# Reading mutations in a minibinder against pyruvate kinase

The target is pyruvate kinase from Eubacteriales, the enzyme that catalyzes the last step of glycolysis. The sequence used may represent just one domain.

Target sequence: MDEVVIARGDLGNAIPLWELPRCQKQLSAVCRSAGVSFMVVTQMLDSMCSRAVPTRAEVSDIYNAVADGASSVMLTGETAAGQYPVEAMEYLVRTARTALE

Starting minibinder, 77 residues: SPSYREQWVRALLKRPDGKKIIKAFFKKMREMMPDEVSDEDEEESLRAFEAGSADGLFRSIFAPFDMGVNIDRLLSQ

This is the structural model for those sequences.
Amino acid sequence: MDEVVIARGDLGNAIPLWELPRCQKQLSAVCRSAGVSFMVVTQMLDSMCSRAVPTRAEVSDIYNAVADGASSVMLTGETAAGQYPVEAMEYLVRTARTALE
Amino acid sequence: SPSYREQWVRALLKRPDGKKIIKAFFKKMREMMPDEVSDEDEEESLRAFEAGSADGLFRSIFAPFDMGVNIDRLLSQ
């Protein structure tokens, strides 16, 4: 079964940013109801491309994606091209685990 | 989807410090999730990186964590 991808960079370019959280929650709820796995991706820890510690908003973003039922969360440039790839992976994993407790 | 995971692996293959990053990822993942990764996973990832094999690297590096966190596998712990 294919995984639905909720890509915030693409959504953020397509709709007003203040509508994005609602859209993400609605898509998450549809996927949960349908038993469809989904990934939340892009711009989760963007500041960590150049900083060793993420913003509180970014940590909250990961937490909420997992609490909304995401099957996976993923980094792109933060680990593939950024200055703090290992630190970003650690924040992603620890935040996701906390959301699941 | 495969496109984001594949794009990530291919970007890692192009980094001059990619082997160092792979080693550091496995060290950190062993600290956080010792039951999910092994020395054999790291060895296969480094071998795939040296071979330039995106498919090999995808299968071996973070197979449960495809450069992200696979929530279903976290729940299985």

The site on the target combines strand residues, including V5, M39, V41 and S72 to M74, with helical surfaces around T79 to A81 and P85 to L100. It is largely nonpolar, with charged residues such as E3, E90 and R97 among the hydrophobic ones.

None of these binders has been made or assayed, so every structure and binding effect below is a prediction. Each candidate adds mutations to the running best, initially the starting binder, and is compared with it. All mutations are in the binder.

## Candidate 1: R15H, K28Y and Q77H

Loop residue R15 hydrogen-bonds to the target backbone at A80, A81 and G82. K28, in helix 2, touches target V86 and forms a salt bridge with E90, while Q77, at the end of the tail, grazes target R97. What happens when all three change?

Prediction: The combination is predicted to be strongly deleterious, and no reliable binding pose emerges. Histidine lacks arginine's reach and tyrosine lacks lysine's charge, so either could break a polar link, but no single mutation can be blamed.

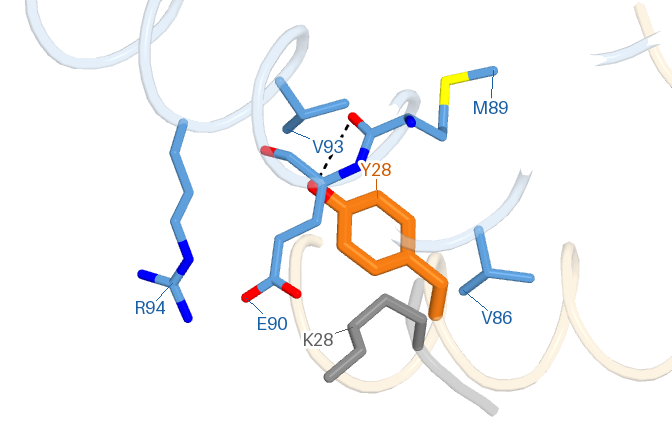
K28Y near target V86, M89, E90, V93 and R94, with the old side chain in gray, the new one in orange and the target's residues in blue. In every panel, a dashed line is a polar contact in that particular model; a bond that most other predictions lack is treated as absent in the text.

## Candidate 2: Y4S

Y4, in helix 1, rests against target V5, A7, V41, T42 and T76. How does serine fare here?

Prediction: Y4S is predicted to be strongly deleterious, leaving the binder's placement uncertain. Serine keeps a hydroxyl but is probably too small to cover this mostly nonpolar patch.

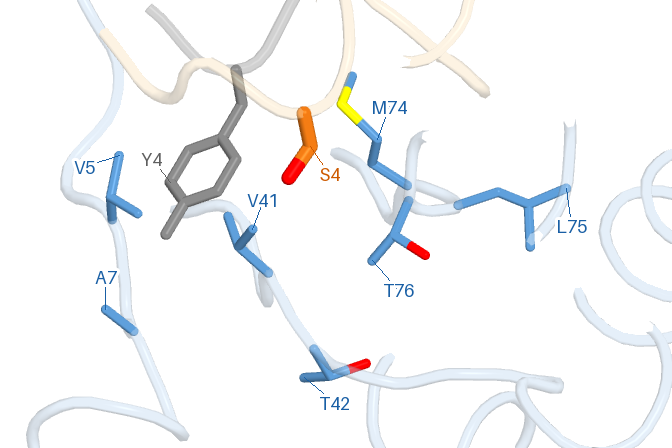
Y4S with target V5, A7, V41, T42, M74, L75 and T76.

## Candidate 3: Y4E

The same tyrosine, lying over target V5, A7 and V41, now becomes glutamate. What does a longer, charged side chain do?

Prediction: The effect is predicted to be deleterious, though less so than with serine, and again the pose is unreliable. Glutamate's methylenes may replace a little of the ring's surface, but its charge is a poor match for valine and alanine.

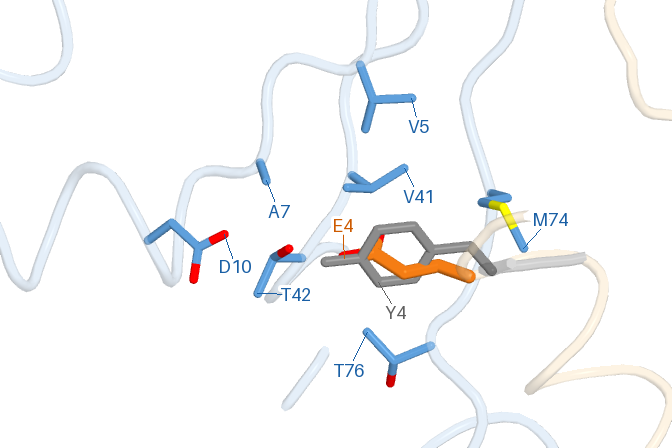
Y4E with target V5, A7, D10, V41, T42, M74 and T76.

## Candidate 4: I21F

I21, in helix 2, leans on target P85. What follows from exchanging it for an aromatic residue?

Prediction: A strongly deleterious effect is predicted, with no dependable pose. Both side chains are hydrophobic, so shape is the likely problem: the ring may crowd P85 or the binder's own helices.

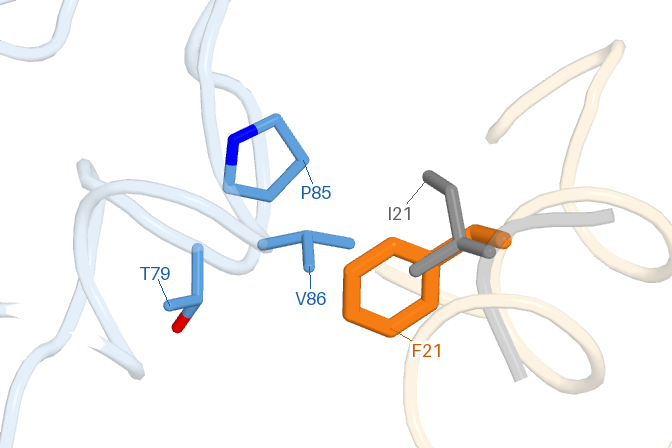
I21F beside target T79, P85 and V86.

## Candidate 5: V69T

V69, in the tail loop, makes a backbone hydrogen bond with target V73 and nestles among V73, L92, V93 and A96. What is the effect of turning one methyl into a hydroxyl?

Prediction: V69T is predicted to be beneficial and joins the running best. T69 touches target S72 and V73, giving up the backbone bond and the helix contacts. Those losses do not explain a gain, although a more polar residue may let the tail settle differently.

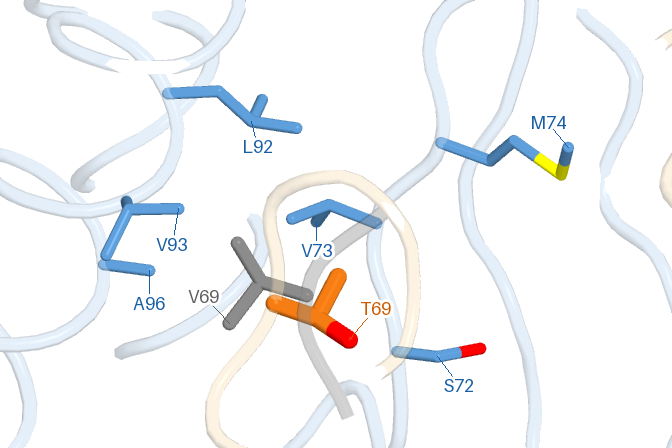
V69T among target S72, V73, M74, L92, V93 and A96.

## Candidate 6: D72I

D72, further along the tail, has no lasting contact with the target. How does isoleucine compare?

Prediction: This mutation is predicted to be beneficial, so the running best now carries V69T and D72I. I72 lies against target V73 and A96, while T69 loses its contacts. Isoleucine probably fills part of the hydrophobic surface once covered by V69, where burying an aspartate would be costly.

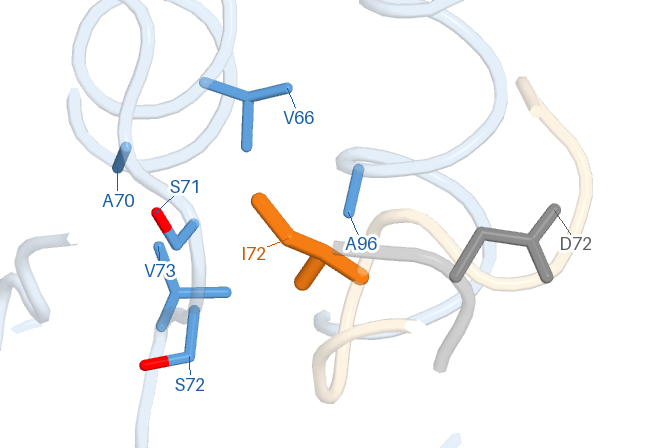
D72I, with the old binder laid onto the new pose, near target V66, A70, S71, S72, V73 and A96.

## Candidate 7: R15A

In the running best, loop residue R15 touches target A80 and A81 and hydrogen-bonds to the backbone of A81 and G82. What does trimming it to alanine do?

Prediction: R15A is predicted to be strongly deleterious, and the binder no longer docks convincingly. Arginine probably caps the exposed carbonyls at the end of this short target helix, which a methyl group cannot do.

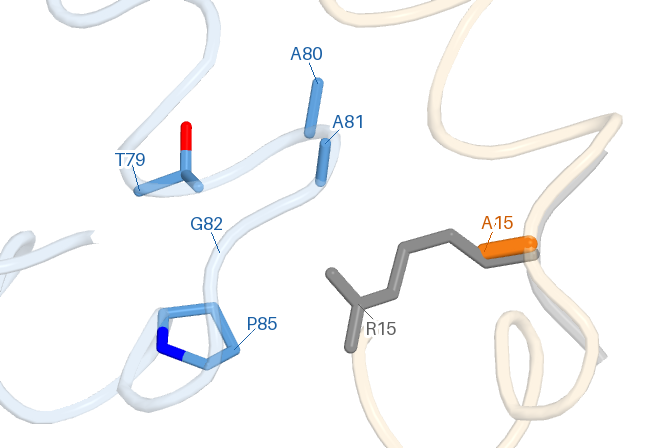
R15A, laid onto the earlier design's pose, beside target T79, A80, A81, G82 and P85.

## Candidate 8: W8F, F25L and F65Q

W8, in helix 1, covers target M74, T76, T79 and A80 and hydrogen-bonds to T79. F25, in helix 2, meets target T79, P85, V86 and M89, whereas F65, in helix 4, makes no consistent contact. How do these three replacements fare together?

Prediction: Together they are predicted to be deleterious. The binder repositions, F8 touches target M74, L75 and A80 without the hydrogen bond, and L25 reaches only V86 and M89. Q65 stays off the target. Reduced aromatic packing may contribute, but the individual effects cannot be separated here.

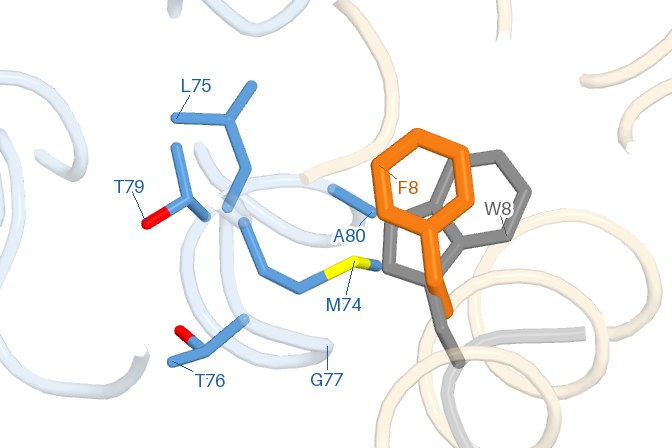
W8F with target M74, L75, T76, G77, T79 and A80.

## Candidate 9: F25L, E36F and S53D

F25 in helix 2 spans target T79, P85, V86 and M89. The loop residues E36 and S53 have no regular target partners. What does this trio of mutations do?

Prediction: The set is predicted to be deleterious. L25 keeps only target V86 and M89, and neither new loop residue engages. Binder Y4 gains a hydrogen bond to target D10, but A24 leaves target V86 and I72 leaves target A96. Thinner packing is a plausible cause, though no one mutation is isolated.

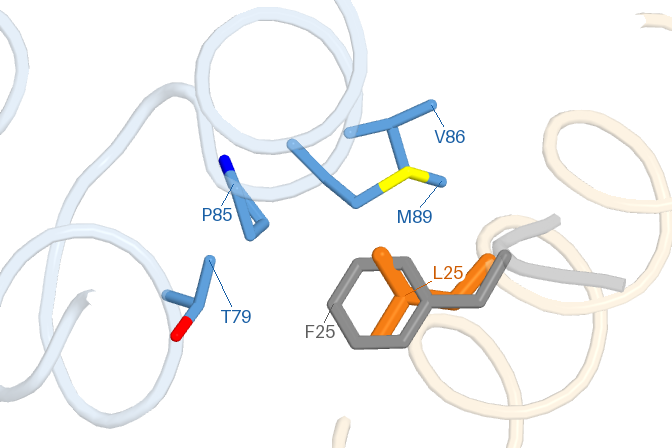
F25L near target T79, P85, V86 and M89.

## Candidate 10: M67A

M67 sits in helix 4 without a persistent target contact. What happens when it becomes alanine?

Prediction: M67A is predicted to be strongly deleterious, and no trustworthy pose is found. Interface contacts offer no explanation. Any effect is presumably indirect and may depend on the surrounding binder residues.

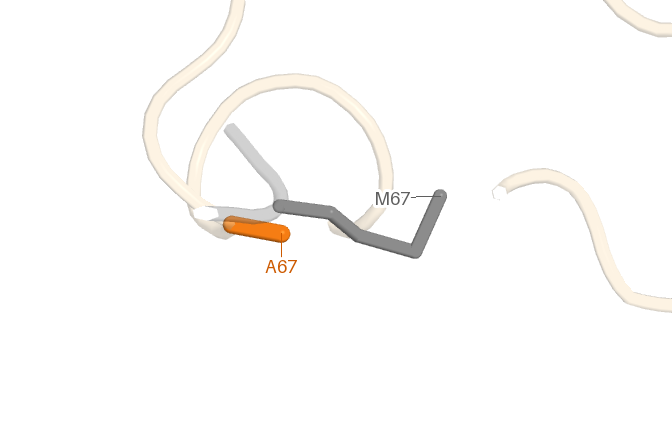
M67A laid onto the earlier design's pose, with no target residue close enough to draw.

## Candidate 11: W8F

W8 in helix 1 lies across target M74, T76, T79 and A80, with a hydrogen bond to T79. What does phenylalanine do as the only mutation?

Prediction: Alone, W8F is predicted to be neutral, and the running best keeps W8. The binder shifts, placing F8 against target M74, L75 and A80. Binder A11 and L12 gain contacts with target A80, while R5 loses its salt bridge to target E3. An aromatic ring seems sufficient, with new packing perhaps offsetting the lost polar bonds.

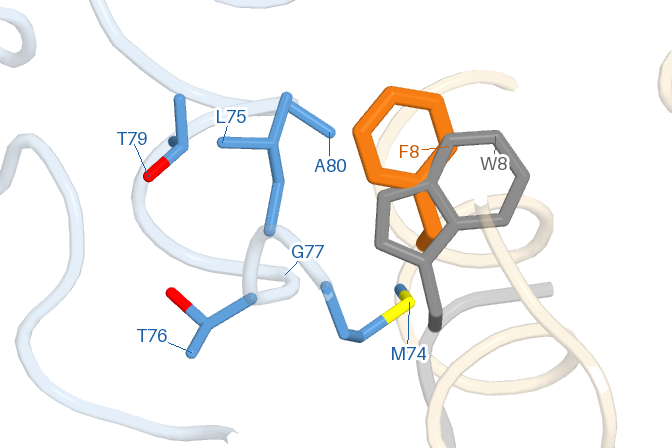
W8F alongside target M74, L75, T76, G77, T79 and A80.

## Candidate 12: R15Q

R15 reaches from its loop to the target backbone at A81 and G82. How does glutamine, another hydrogen-bond donor, perform?

Prediction: The substitution is predicted to be strongly deleterious, with the binding mode unresolved. Taken with alanine, this suggests that the site needs arginine's length, charge or multiple donors, and that polarity alone is insufficient.

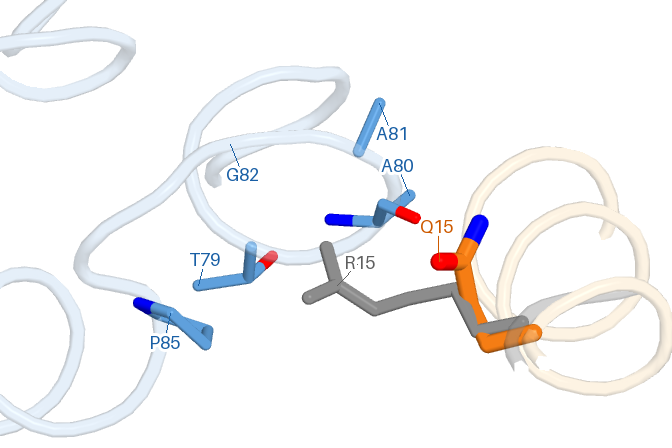
R15Q, laid onto the earlier design's pose, near target T79, A80, A81, G82 and P85.

## Candidate 13: R73F

Binder R73, in the tail, only brushes target S71. What comes of putting phenylalanine there?

Prediction: R73F is predicted to be strongly deleterious. F73 finds no stable partner and the binder moves, separating K28 from target V86 and M33 from target R97. A hydrophobic ring may disturb a tail position better suited to water, though the contacts hardly account for so large an effect.

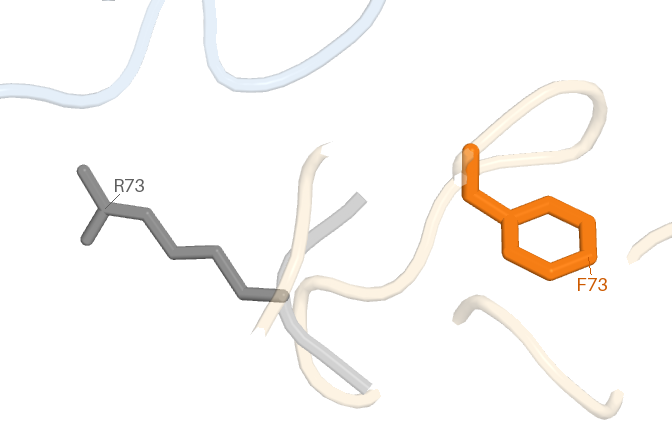
R73F, with the old binder laid onto the new pose and no target residue near enough to draw.

## Candidate 14: Y4F, M33F and L75V

Y4 in helix 1 currently contacts target V5, A7, V41, T42 and M74. Loop residue M33 rests on target R97, which tail residue L75 skims. How do three nonpolar replacements fare?

Prediction: Their joint effect is predicted to be strongly deleterious. F4 loses target M74, yet F33 adds V93, V75 meets L100, and binder R15 gains a hydrogen bond to the target backbone at A80. These contacts explain little of the drop, and the missing tyrosine hydroxyl is only one possible cause.

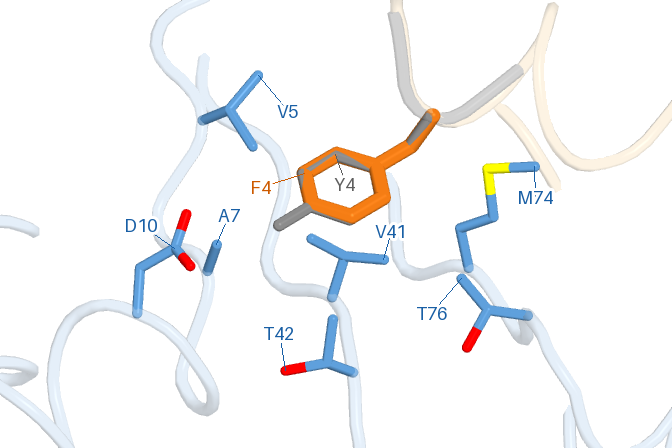
Y4F with target V5, A7, D10, V41, T42, M74 and T76.

## Candidate 15: R15A, K28M and S76N

Loop residue R15 bonds to the target backbone at A81 and G82. K28 in helix 2 lies along target V86, M89 and E90, pairing with the charge of E90, while tail residue S76 has no steady partner. What is the combined result?

Prediction: This candidate's mutations are predicted to be strongly deleterious, and its pose is uncertain. Methionine cannot form the salt bridge, but R15A was already very damaging alone, so little can be inferred about K28M or S76N.

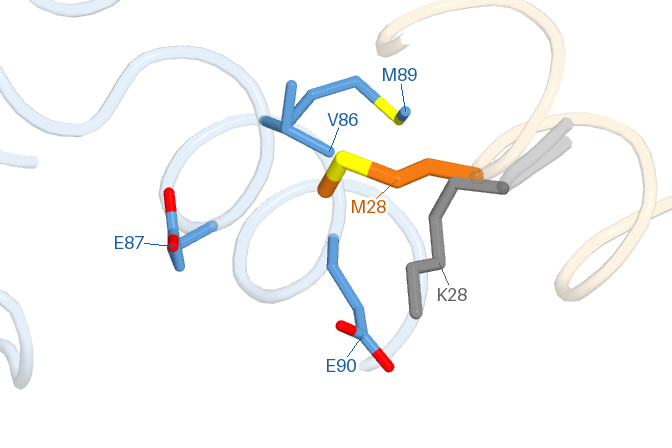
K28M, laid onto the earlier design's pose, beside target V86, E87, M89 and E90.

## Candidate 16: S53D, F58Q and M67A

S53 lies in a loop, and F58 and M67 lie in helix 4. None maintains contact with the target. What happens when they change together?

Prediction: The combination is predicted to be beneficial, and all three mutations enter the running best. The new residues also stay off the target, but the binder reseats. Y4 trades target V5 and A7 for M39, W8 gains target G77, and R15 adds a hydrogen bond to the target backbone at A80. Binder R5 loses its salt bridge to target E3.

Altered packing within the binder may be responsible. M67A was strongly deleterious alone, so its effect evidently depends on its companions, and no single mutation earns the credit.

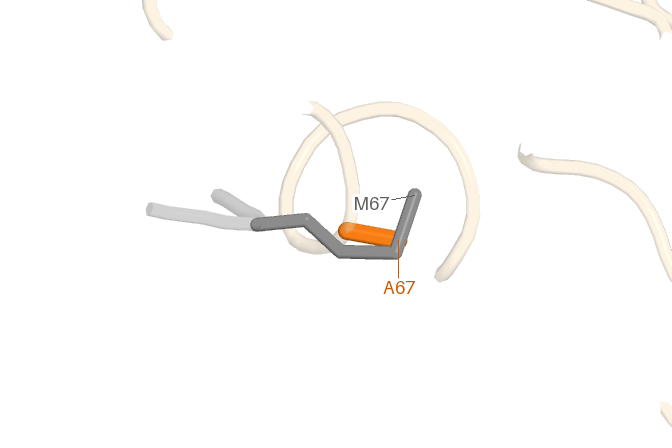
M67A, with no target residue within drawing range.

## Candidate 17: A54E

A54, in helix 4, does not regularly touch the target. What does glutamate do here?

Prediction: A54E is predicted to be deleterious. E54 makes no contact either. Although binder A11 gains target G77, W8 loses it, R15 loses its packing against target A81, and F25 leaves target V86. A larger acidic residue beside binder D53 may unsettle the helices.

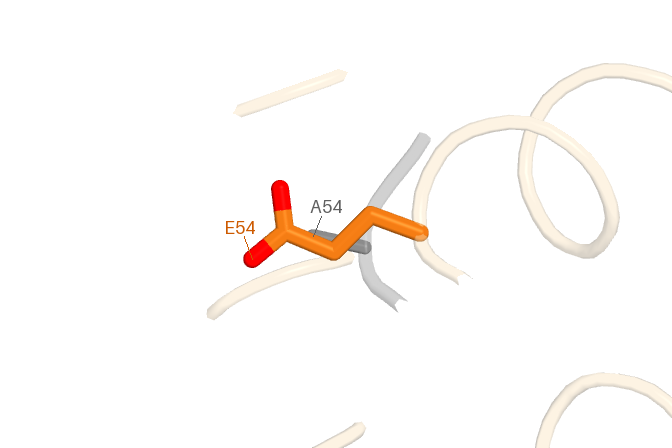
A54E, with no target residue close enough to show.

## Candidate 18: F25L

In the present pose, F25 in helix 2 touches target V86 and M89. How does leucine fare by itself?

Prediction: F25L is predicted to be neutral, and F25 is retained. Leucine preserves both contacts, although binder Y4 loses target M39. An aliphatic side chain appears adequate in this pose. Candidates 8 and 9 had a different background and additional mutations, so the role of F25L there remains open.

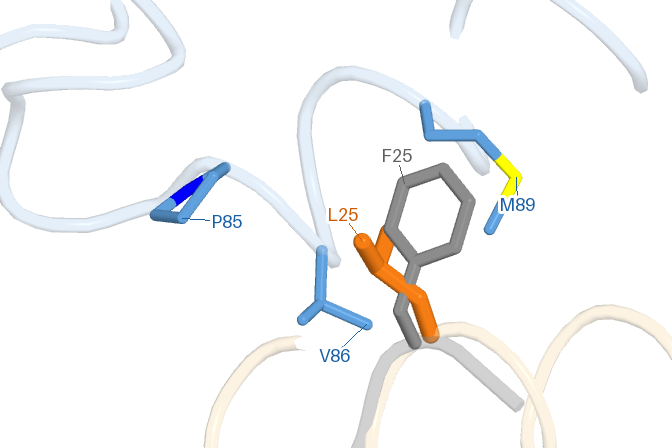
F25L against target P85, V86 and M89.

## Candidate 19: P64V

P64, in helix 4, has no sustained target contact. What is the effect of replacing it with valine?

Prediction: A strongly deleterious outcome is predicted. V64 stays off the target while contacts elsewhere reshuffle. Binder Y4 trades target M39 for V5, and helix 2 gains contacts with target P85 and V86, but W8 loses target G77 and R15 loses its packing against target A81. Proline's constrained backbone may help orient the binder's tail.

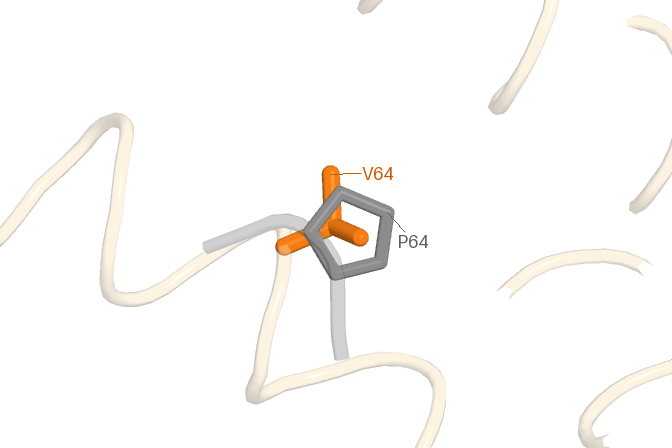
P64V, with no target residue nearby to draw.

## The overall best design

Candidate 16 is the overall best. It carries S53D, F58Q, M67A, V69T and D72I, which together are predicted to be strongly beneficial relative to the start, and its interface is modelled with confidence.

Final sequence: SPSYREQWVRALLKRPDGKKIIKAFFKKMREMMPDEVSDEDEEESLRAFEAGDADGLQRSIFAPFDAGTNIIRLLSQ

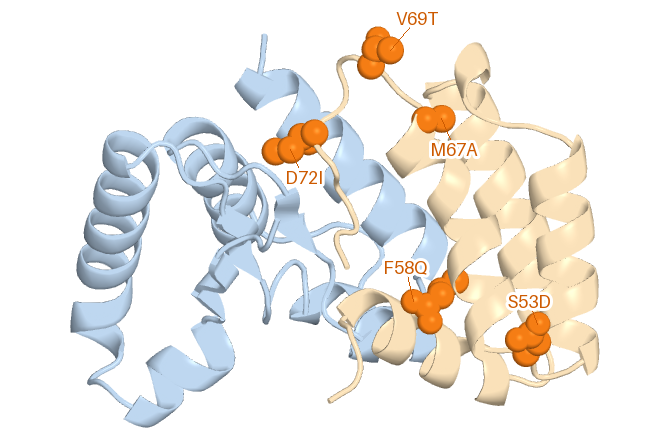
The whole final complex, with the target in pale blue, the binder in pale orange and side chains that differ from the start as orange spheres.

## What this target wants from a binder

The predictions favor two aromatic residues on helix 1: tyrosine at binder position 4, over target M39 and V41, and tryptophan or phenylalanine at position 8, against target M74 and A80. They also favor arginine at position 15, bonding to the target backbone from A80 to G82.

Helix 2 should present a fitted hydrophobic face, with isoleucine at 21 against target P85 and phenylalanine or leucine at 25 against target V86 and M89. Binder M29, M32, M33 and F65 extend the coverage over target M89 and V93. K28 pairs with target E90, although its contribution was never isolated.

In the tail, the predictions favor threonine at 69 and isoleucine at 72. In the final model I72 meets target V66, S71, S72 and L100, binder L75 makes the backbone hydrogen bond with target V73, and binder S76 bonds to target E3.

The changes to avoid are serine or glutamate at 4, shorter side chains at 15, and phenylalanine at 21 or 73. Away from the interface, the predictions favor keeping A54 and P64 and taking S53D, F58Q and M67A as a set, since even residues that do not touch the target can change how the binder is predicted to sit.